Stepwise mutation of a nanobody against cobalt-precorrin 5A hydrolase

The target is cobalt-precorrin 5A hydrolase from Actinomycetes, or possibly one domain of it.

Target sequence: MGDLVVGIGARDGVDPDTVLAAISAVVDDPTELHALATLERKATESSIAIAAAELGVPVLGFTADELSAVDVPTPSGRVAAEVGTPSVAEAAALLGAGGGDLLVRKRARNGVTVAVARNVW

Starting nanobody, numbered sequentially along the chain: QVQLQESGGGLVQAGGSLRLSCAASGRTLSTYPVGWFRQAPGKEREFVAAILLGSGVTYDADSVKGRFAISRDNAKNTVYLQMNSLKPEDTAVYYCAALEKIRGLRFPESYDYWGQGTQVTVSS

Here is the predicted structure of the unmutated complex.
Amino acid sequence: MGDLVVGIGARDGVDPDTVLAAISAVVDDPTELHALATLERKATESSIAIAAAELGVPVLGFTADELSAVDVPTPSGRVAAEVGTPSVAEAAALLGAGGGDLLVRKRARNGVTVAVARNVW
Amino acid sequence: QVQLQESGGGLVQAGGSLRLSCAASGRTLSTYPVGWFRQAPGKEREFVAAILLGSGVTYDADSVKGRFAISRDNAKNTVYLQMNSLKPEDTAVYYCAALEKIRGLRFPESYDYWGQGTQVTVSS
């Protein structure tokens, strides 16, 4: 059973292979994956759904309001709202993990942003 | 600003079922998590389950996975905990709680609003 939640922000029209490439860049061992997490509307879109099916994990979809409610700490201890809006990828990763810690902060690649959190349940 | 009231507790034989309700009043909690916690005598309050009222995503403690199910009825501003296959070790006061900022769903100290609790007693 995997521990990692990958949060994803993606532009419309991104290929599933681009999503998979972004995930593989931050997760070495796909058996460690617990779930992908993203904005609710994106959770059923083909690129993320196909990537999740290839990885054998579910997609967790969250509302914009829920993602906005997540406290995403910065390295300096300041909240992300004070220094800018937290990314969908980081908020979704944390919320999917139940408010755990970020292991990998957002990384953008070819229209896909990913972040990784550890499931603390 | 929000009040939470648990109901549905009681005495039940091992192997039985109960359904707890958590009714909210004052404000609609459509975007915030609601969690269930329990506290047995002499023990710390422990996480049981949580639900995000907007997306419907749920979280379960390992000790209750497959036996308990959290659900919602947003029209009634109510969250439910269906408890099946009850064991004597499930005996506790059960509390519902809600929070406005999401920083840790399993920790009681993250929650801003608490109900009064409802007793569940499972006889062997």

All structures and binding outcomes described here are computed rather than measured.

Step 1 introduces p.Tyr32Ile + p.Pro33Ala + p.Ile102Val into the starting binder, the initial template. Tyr32 and Pro33 in CDR1 have no stable contact with the target, while Ile102 in CDR3 forms main-chain hydrogen bonds with target Ala69 and Asp71 and rests against Ala69, Val70 and Leu95. The mutant is predicted to bind far more avidly than the template, and replaces it. Ile32 now meets target Glu66 and Ala69, Ala33 remains unengaged, and Val102 keeps the hydrogen bonds but no longer packs against target Ala69, which binder Lys101 now touches. Better nonpolar coverage of this target helix may explain the gain, although no mutation can be credited alone.

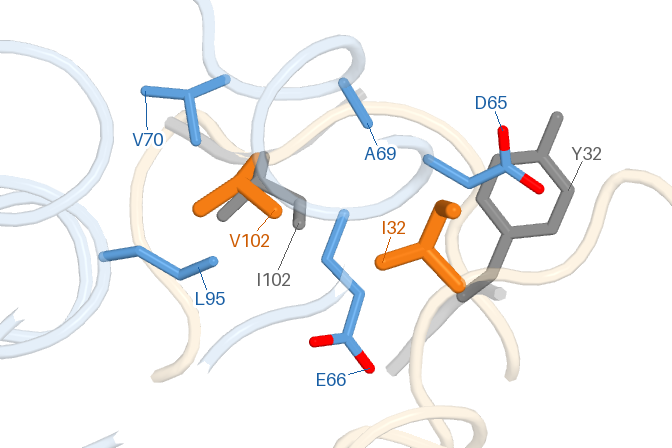
The p.Ile102Val and p.Tyr32Ile sites, with old side chains in gray, new ones in orange, and target Asp65, Glu66, Ala69, Val70 and Leu95 in blue. In every panel, a dashed line is a polar contact in that particular model; the text goes by what most predictions agree on, which may be fewer bonds.

Step 2 tests p.Val57Leu + p.Val102Phe. Val57 in CDR2 lies against target Phe62, and Val102 contacts target Val70 and Leu95 while bonding to the backbone of Ala69 and Asp71. For this variant, we expect much weaker binding than the template's. Leu57 still touches Phe62. Phe102 additionally reaches target Leu94, Gly98 and Gly99 but gives up the bond to Asp71. Binder Leu105 loses its backbone bond to target Gly98, and binder Ile32 its contact with target Glu66. The bulky ring may displace CDR3, though Leu57 could also contribute.

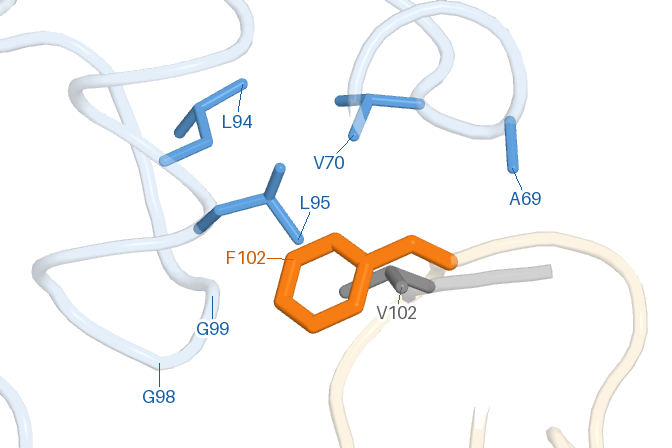
The p.Val102Phe site with target Ala69, Val70, Leu94, Leu95, Gly98 and Gly99.

Step 3 makes p.Ile32Leu, changing the side chain that rests on target Glu66 and Ala69. The variant is predicted to lose much of its affinity. Leu32 retains only the Ala69 contact, and the salt bridge between binder Arg103 and target Asp71 disappears. Because leucine and isoleucine are similarly hydrophobic isomers, shape is the likely cause: branching next to the backbone seems to fit this helix better.

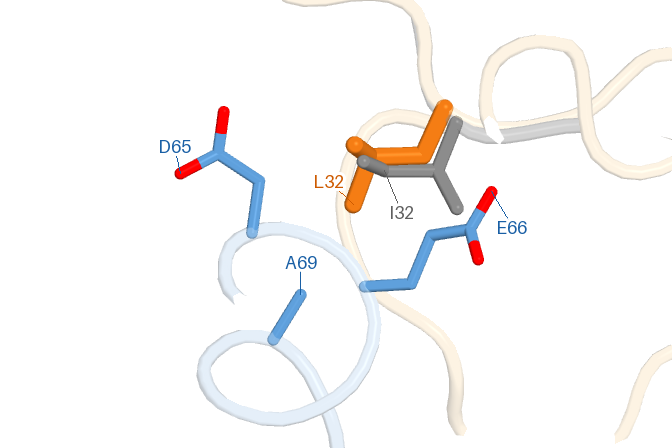
The p.Ile32Leu site with target Asp65, Glu66 and Ala69.

Step 4 combines p.Ile32Leu + p.Tyr59Pro + p.Gly104Pro. In the template, Ile32 contacts target Glu66 and Ala69, and Gly104 in CDR3 only grazes target Gly98 and Gly99. Tyr59 in CDR2 hydrogen-bonds to the backbone of target Leu95 and lies against Gly98 and Trp121. By prediction, the mutant should bind far less avidly than the template. No reliable bound structure emerges. Leu32 is already unfavorable alone, and the prolines may add to the cost by removing the tyrosine ring and constraining the backbone.

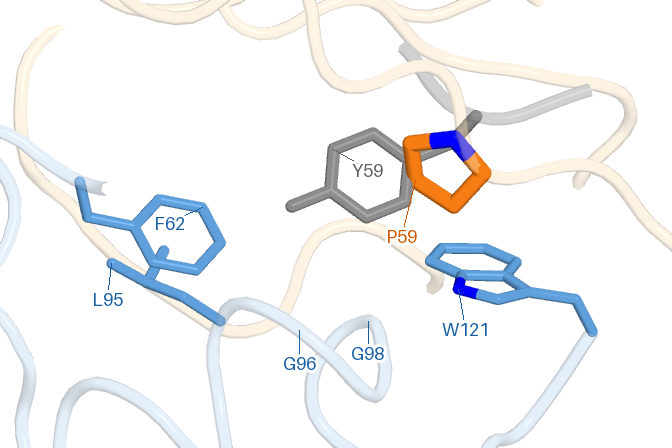
The p.Tyr59Pro site with target Phe62, Leu95, Gly96, Gly98 and Trp121.

Step 5 applies p.Ile32Thr + p.Ser55Asp + p.Tyr59Leu. Ser55 in CDR2 hydrogen-bonds to target Glu66 through backbone and side chain, Ile32 touches that glutamate and Ala69, and Tyr59 engages target Leu95, Gly98 and Trp121. We expect binding to be much weaker than the template's. The variant's placement on the target is uncertain. Asp55 would bring a negative charge close to Glu66, and Leu59 has no hydroxyl to offer Leu95, but their effects cannot be separated from each other or from that of Thr32.

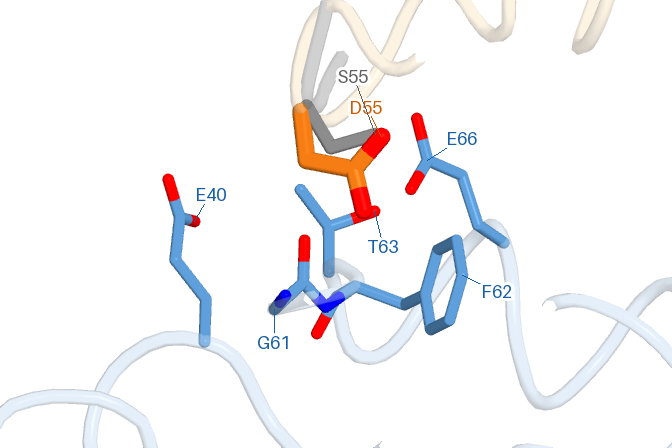
The p.Ser55Asp site, overlaid on the template's pose, with target Glu40, Gly61, Phe62, Thr63 and Glu66.

Step 6 makes p.Ser55Pro alone, replacing the serine that bonds to target Glu66. The variant is predicted to lose affinity heavily. Its complex cannot be modelled with confidence, but proline has neither a backbone NH nor a hydroxyl, so the loss of hydrogen-bond donors for the carboxylate is a plausible cause. The ring may also distort the CDR2 turn.

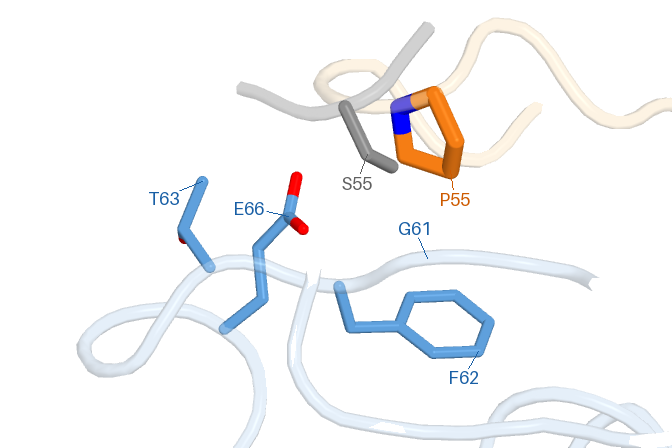
The p.Ser55Pro site with target Gly61, Phe62, Thr63 and Glu66.

Step 7 introduces p.Gly54Tyr at the neighboring position, whose backbone also bonds to target Glu66. The mutant is expected to bind less avidly than the template. Tyr54 preserves that bond and adds packing against target Thr63, Asp65 and Glu66, so the contacts do not explain the decline. The turn may prefer a conformation that glycine adopts more easily.

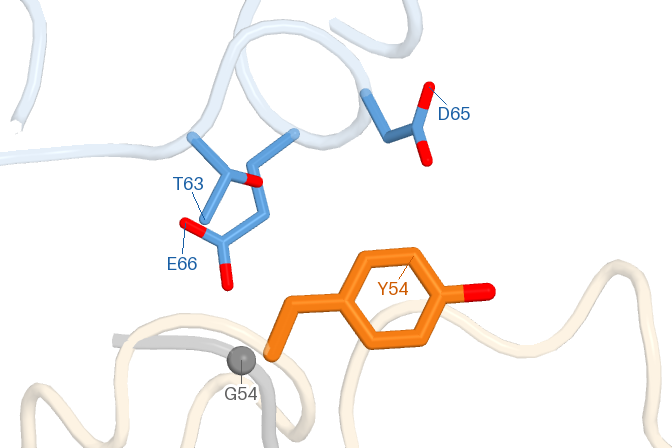
The p.Gly54Tyr site with target Thr63, Asp65 and Glu66.

Step 8 tests p.Ser55Thr + p.Val57Ala + p.Lys101Tyr, at residues that contact target Glu66, Phe62 and Ala69, respectively. We expect far weaker binding than the template's. No trustworthy bound arrangement is obtained. Threonine keeps a hydroxyl but may crowd the turn, alanine offers less surface to Phe62, and tyrosine may fit poorly beside Ala69; any of these could be responsible.

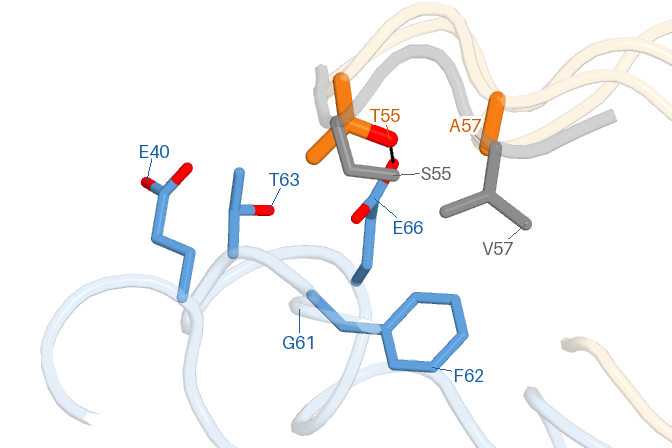
The p.Ser55Thr and p.Val57Ala sites with target Glu40, Gly61, Phe62, Thr63 and Glu66.

Step 9 makes p.Arg103Ile in CDR3, where the arginine lies against target Asp71 and forms a salt bridge with it. The variant is predicted to lose affinity. Ile103 makes a main-chain hydrogen bond with target Gly100 but leaves Asp71, and binder Lys101 parts from target Ala69. The new bond apparently does not compensate for the missing charge pair and packing.

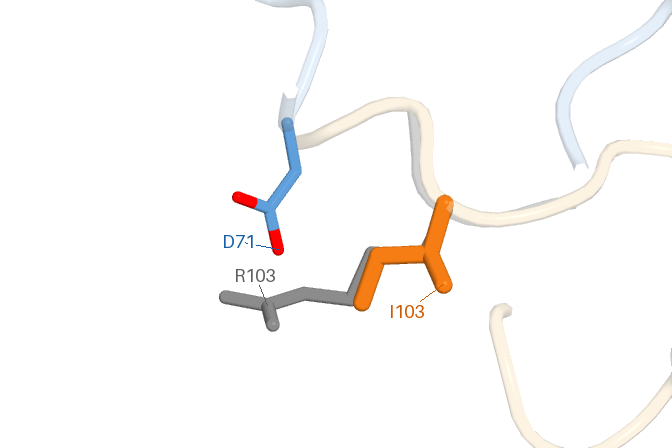
The p.Arg103Ile site with target Asp71.

Step 10 introduces p.Gly104Arg + p.Arg106Val, still on the template from step 1. Gly104 only brushes target Gly98 and Gly99, and Arg106 rests on target Trp121. The mutant is predicted to bind more avidly, and becomes the template. Arg104 contacts target Gly100 and forms a salt bridge with target Asp101, while Val106 maintains the contact with Trp121. The gain could come from engaging the target loop at position 104, from a compact nonpolar partner for the tryptophan, or from both.

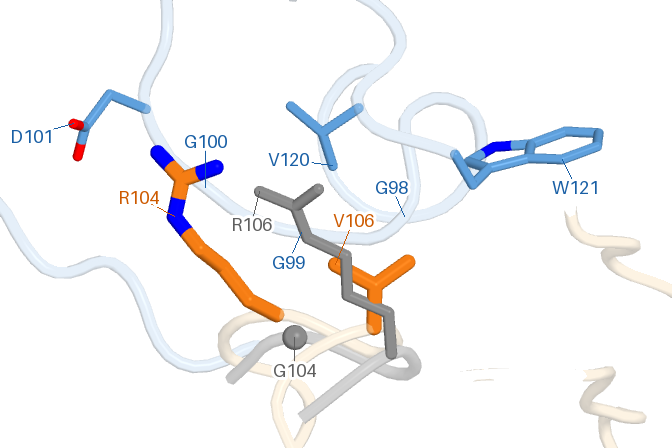
The p.Gly104Arg and p.Arg106Val sites with target Gly98 to Asp101, Val120 and Trp121.

Step 11 makes p.Arg104Asn, replacing the arginine that reaches target Gly100 and Asp101. We expect stronger binding than the template's, and the mutation is carried forward. Asn104 gives up those contacts and settles against target Val120, which binder Val106 now also touches. The salt bridge thus appears dispensable, and the shorter, neutral side chain may let CDR3 sit more closely against the target's C-terminal residues.

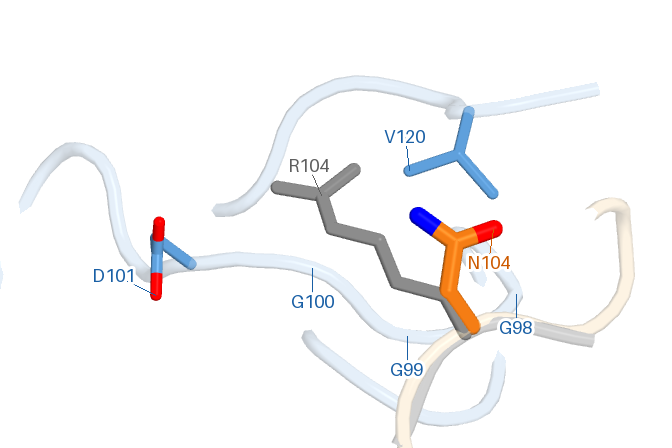
The p.Arg104Asn site with target Gly98 to Asp101 and Val120.

Step 12 combines p.Ser55Asn + p.Tyr59Lys + p.Glu100Asp. Ser55 bonds to target Glu66, Tyr59 engages target Leu95, Gly98 and Trp121, and binder Glu100 makes only marginal contact with target Ala69. The variant is predicted to suffer a large loss of affinity. Its binding geometry is unresolved. Disturbed CDR2 hydrogen bonds are a reasonable suspect, although an effect of Asp100 cannot be excluded.

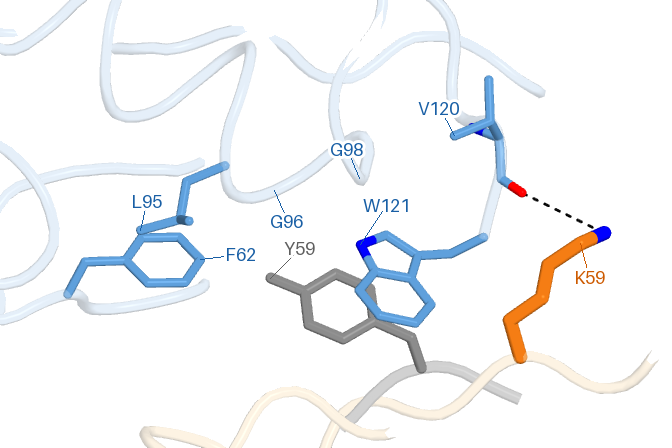
The p.Tyr59Lys site with target Phe62, Leu95, Gly96, Gly98, Val120 and Trp121.

Step 13 makes p.Tyr59Lys alone, exchanging the tyrosine that bonds to target Leu95 and lies against Gly98 and Trp121. The mutant is expected to bind far less avidly than the template. Lys59 bonds to the backbone of target Gly96 instead and keeps Trp121, but not Gly98. Binder Phe47 and Leu105 gain contact with Trp121, while binder Leu52 loses target Leu95. A flexible, charged chain seems a poor substitute for a ring that supplies flat packing surface and holds its hydroxyl in position.

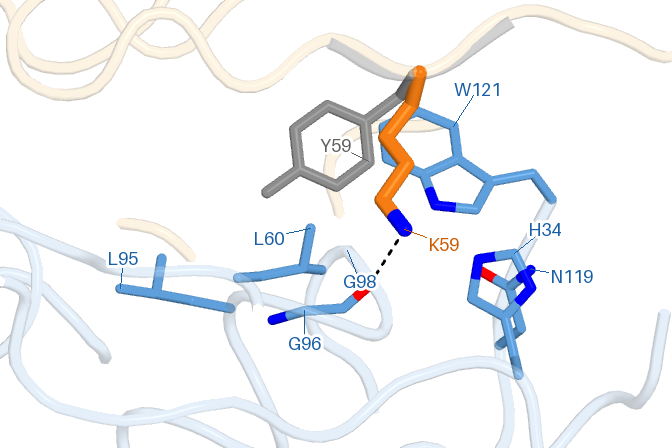
The p.Tyr59Lys site with target His34, Leu60, Leu95, Gly96, Gly98, Asn119 and Trp121.

Step 14 tests p.Ile32Leu + p.Gly54Val + p.Tyr59Lys. Ile32 touches target Glu66 and Ala69, the Gly54 backbone bonds to Glu66, and Tyr59 meets target Leu95, Gly98 and Trp121. We expect much weaker binding than the template's. No dependable model of the complex results. Leu32 and Lys59 are each strongly unfavorable alone and probably suffice to explain this, so little can be inferred about Val54.

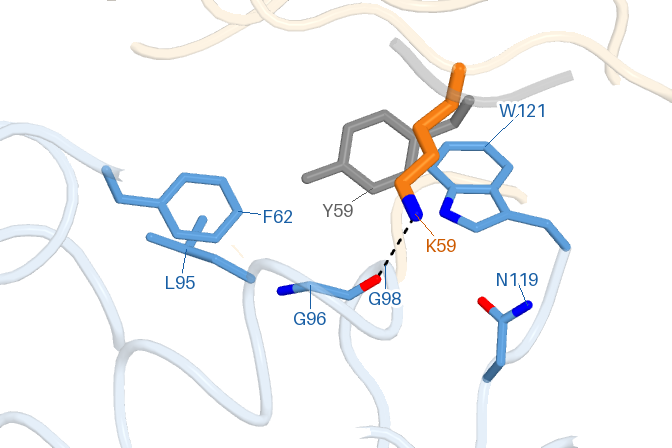
The p.Tyr59Lys site with target Phe62, Leu95, Gly96, Gly98, Asn119 and Trp121.

Step 15 applies p.Val102Ile + p.Arg103Lys + p.Val106Arg. Val102 contacts target Val70 and Leu95 and bonds to Ala69 and Asp71. Arg103 pairs with target Asp71 and, in this template, bonds to the backbone of target Gly100, while Val106 touches target Val120 and Trp121. The variant is predicted to lose affinity. Ile102 adds packing against Ala69, and binder Ile32 reaches target Asp65, but Lys103 retains only the Gly100 bond, and neither Arg106 nor binder Asn104 touches Val120. Positive charge alone seems insufficient to hold Asp71, though the lost Val120 packing or the larger residue at 102 may matter as much.

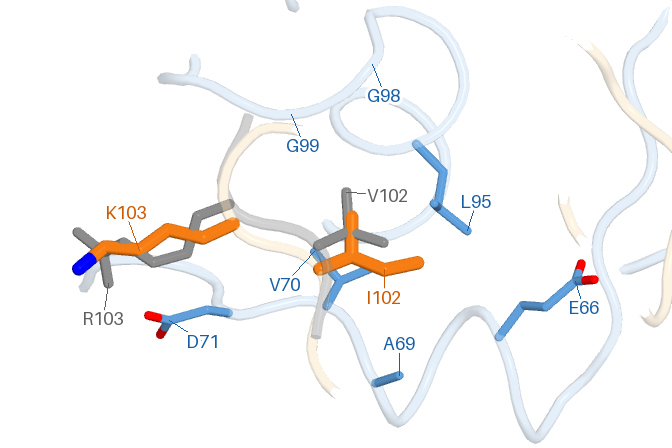
The p.Val102Ile and p.Arg103Lys sites with target Glu66, Ala69, Val70, Asp71, Leu95, Gly98 and Gly99.

The best design overall is the template from step 11, carrying p.Tyr32Ile + p.Pro33Ala + p.Ile102Val + p.Gly104Asn + p.Arg106Val. It is predicted to bind far more strongly than the starting nanobody, and its interface is modelled with confidence.

Final sequence: QVQLQESGGGLVQAGGSLRLSCAASGRTLSTIAVGWFRQAPGKEREFVAAILLGSGVTYDADSVKGRFAISRDNAKNTVYLQMNSLKPEDTAVYYCAALEKVRNLVFPESYDYWGQGTQVTVSS

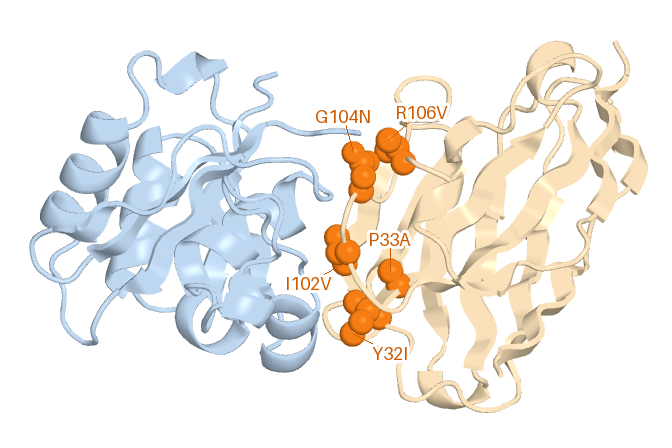
The final complex, with the target in pale blue, the binder in pale orange, and side chains that differ from the start as orange spheres.

The predictions favor a binder that surrounds target Glu66 with Ile32 packing and hydrogen bonds from Gly54 and Ser55, covers target Phe62 with aliphatic Leu52 and Val57, and keeps the ring and hydroxyl of Tyr59 beside target Leu95 and Trp121. In CDR3, they favor main-chain bonding by a compact Val102 and by Leu105, arginine at 103 for target Asp71, and the modestly sized Asn104 and Val106 against target Val120. They argue against leucine at 32, tyrosine at 54, proline at 55, lysine at 59 and isoleucine at 103, each tested alone. Phenylalanine at 102 and the other replacements of Ser55 and Tyr59 also look best avoided, although that evidence comes only from combined mutations.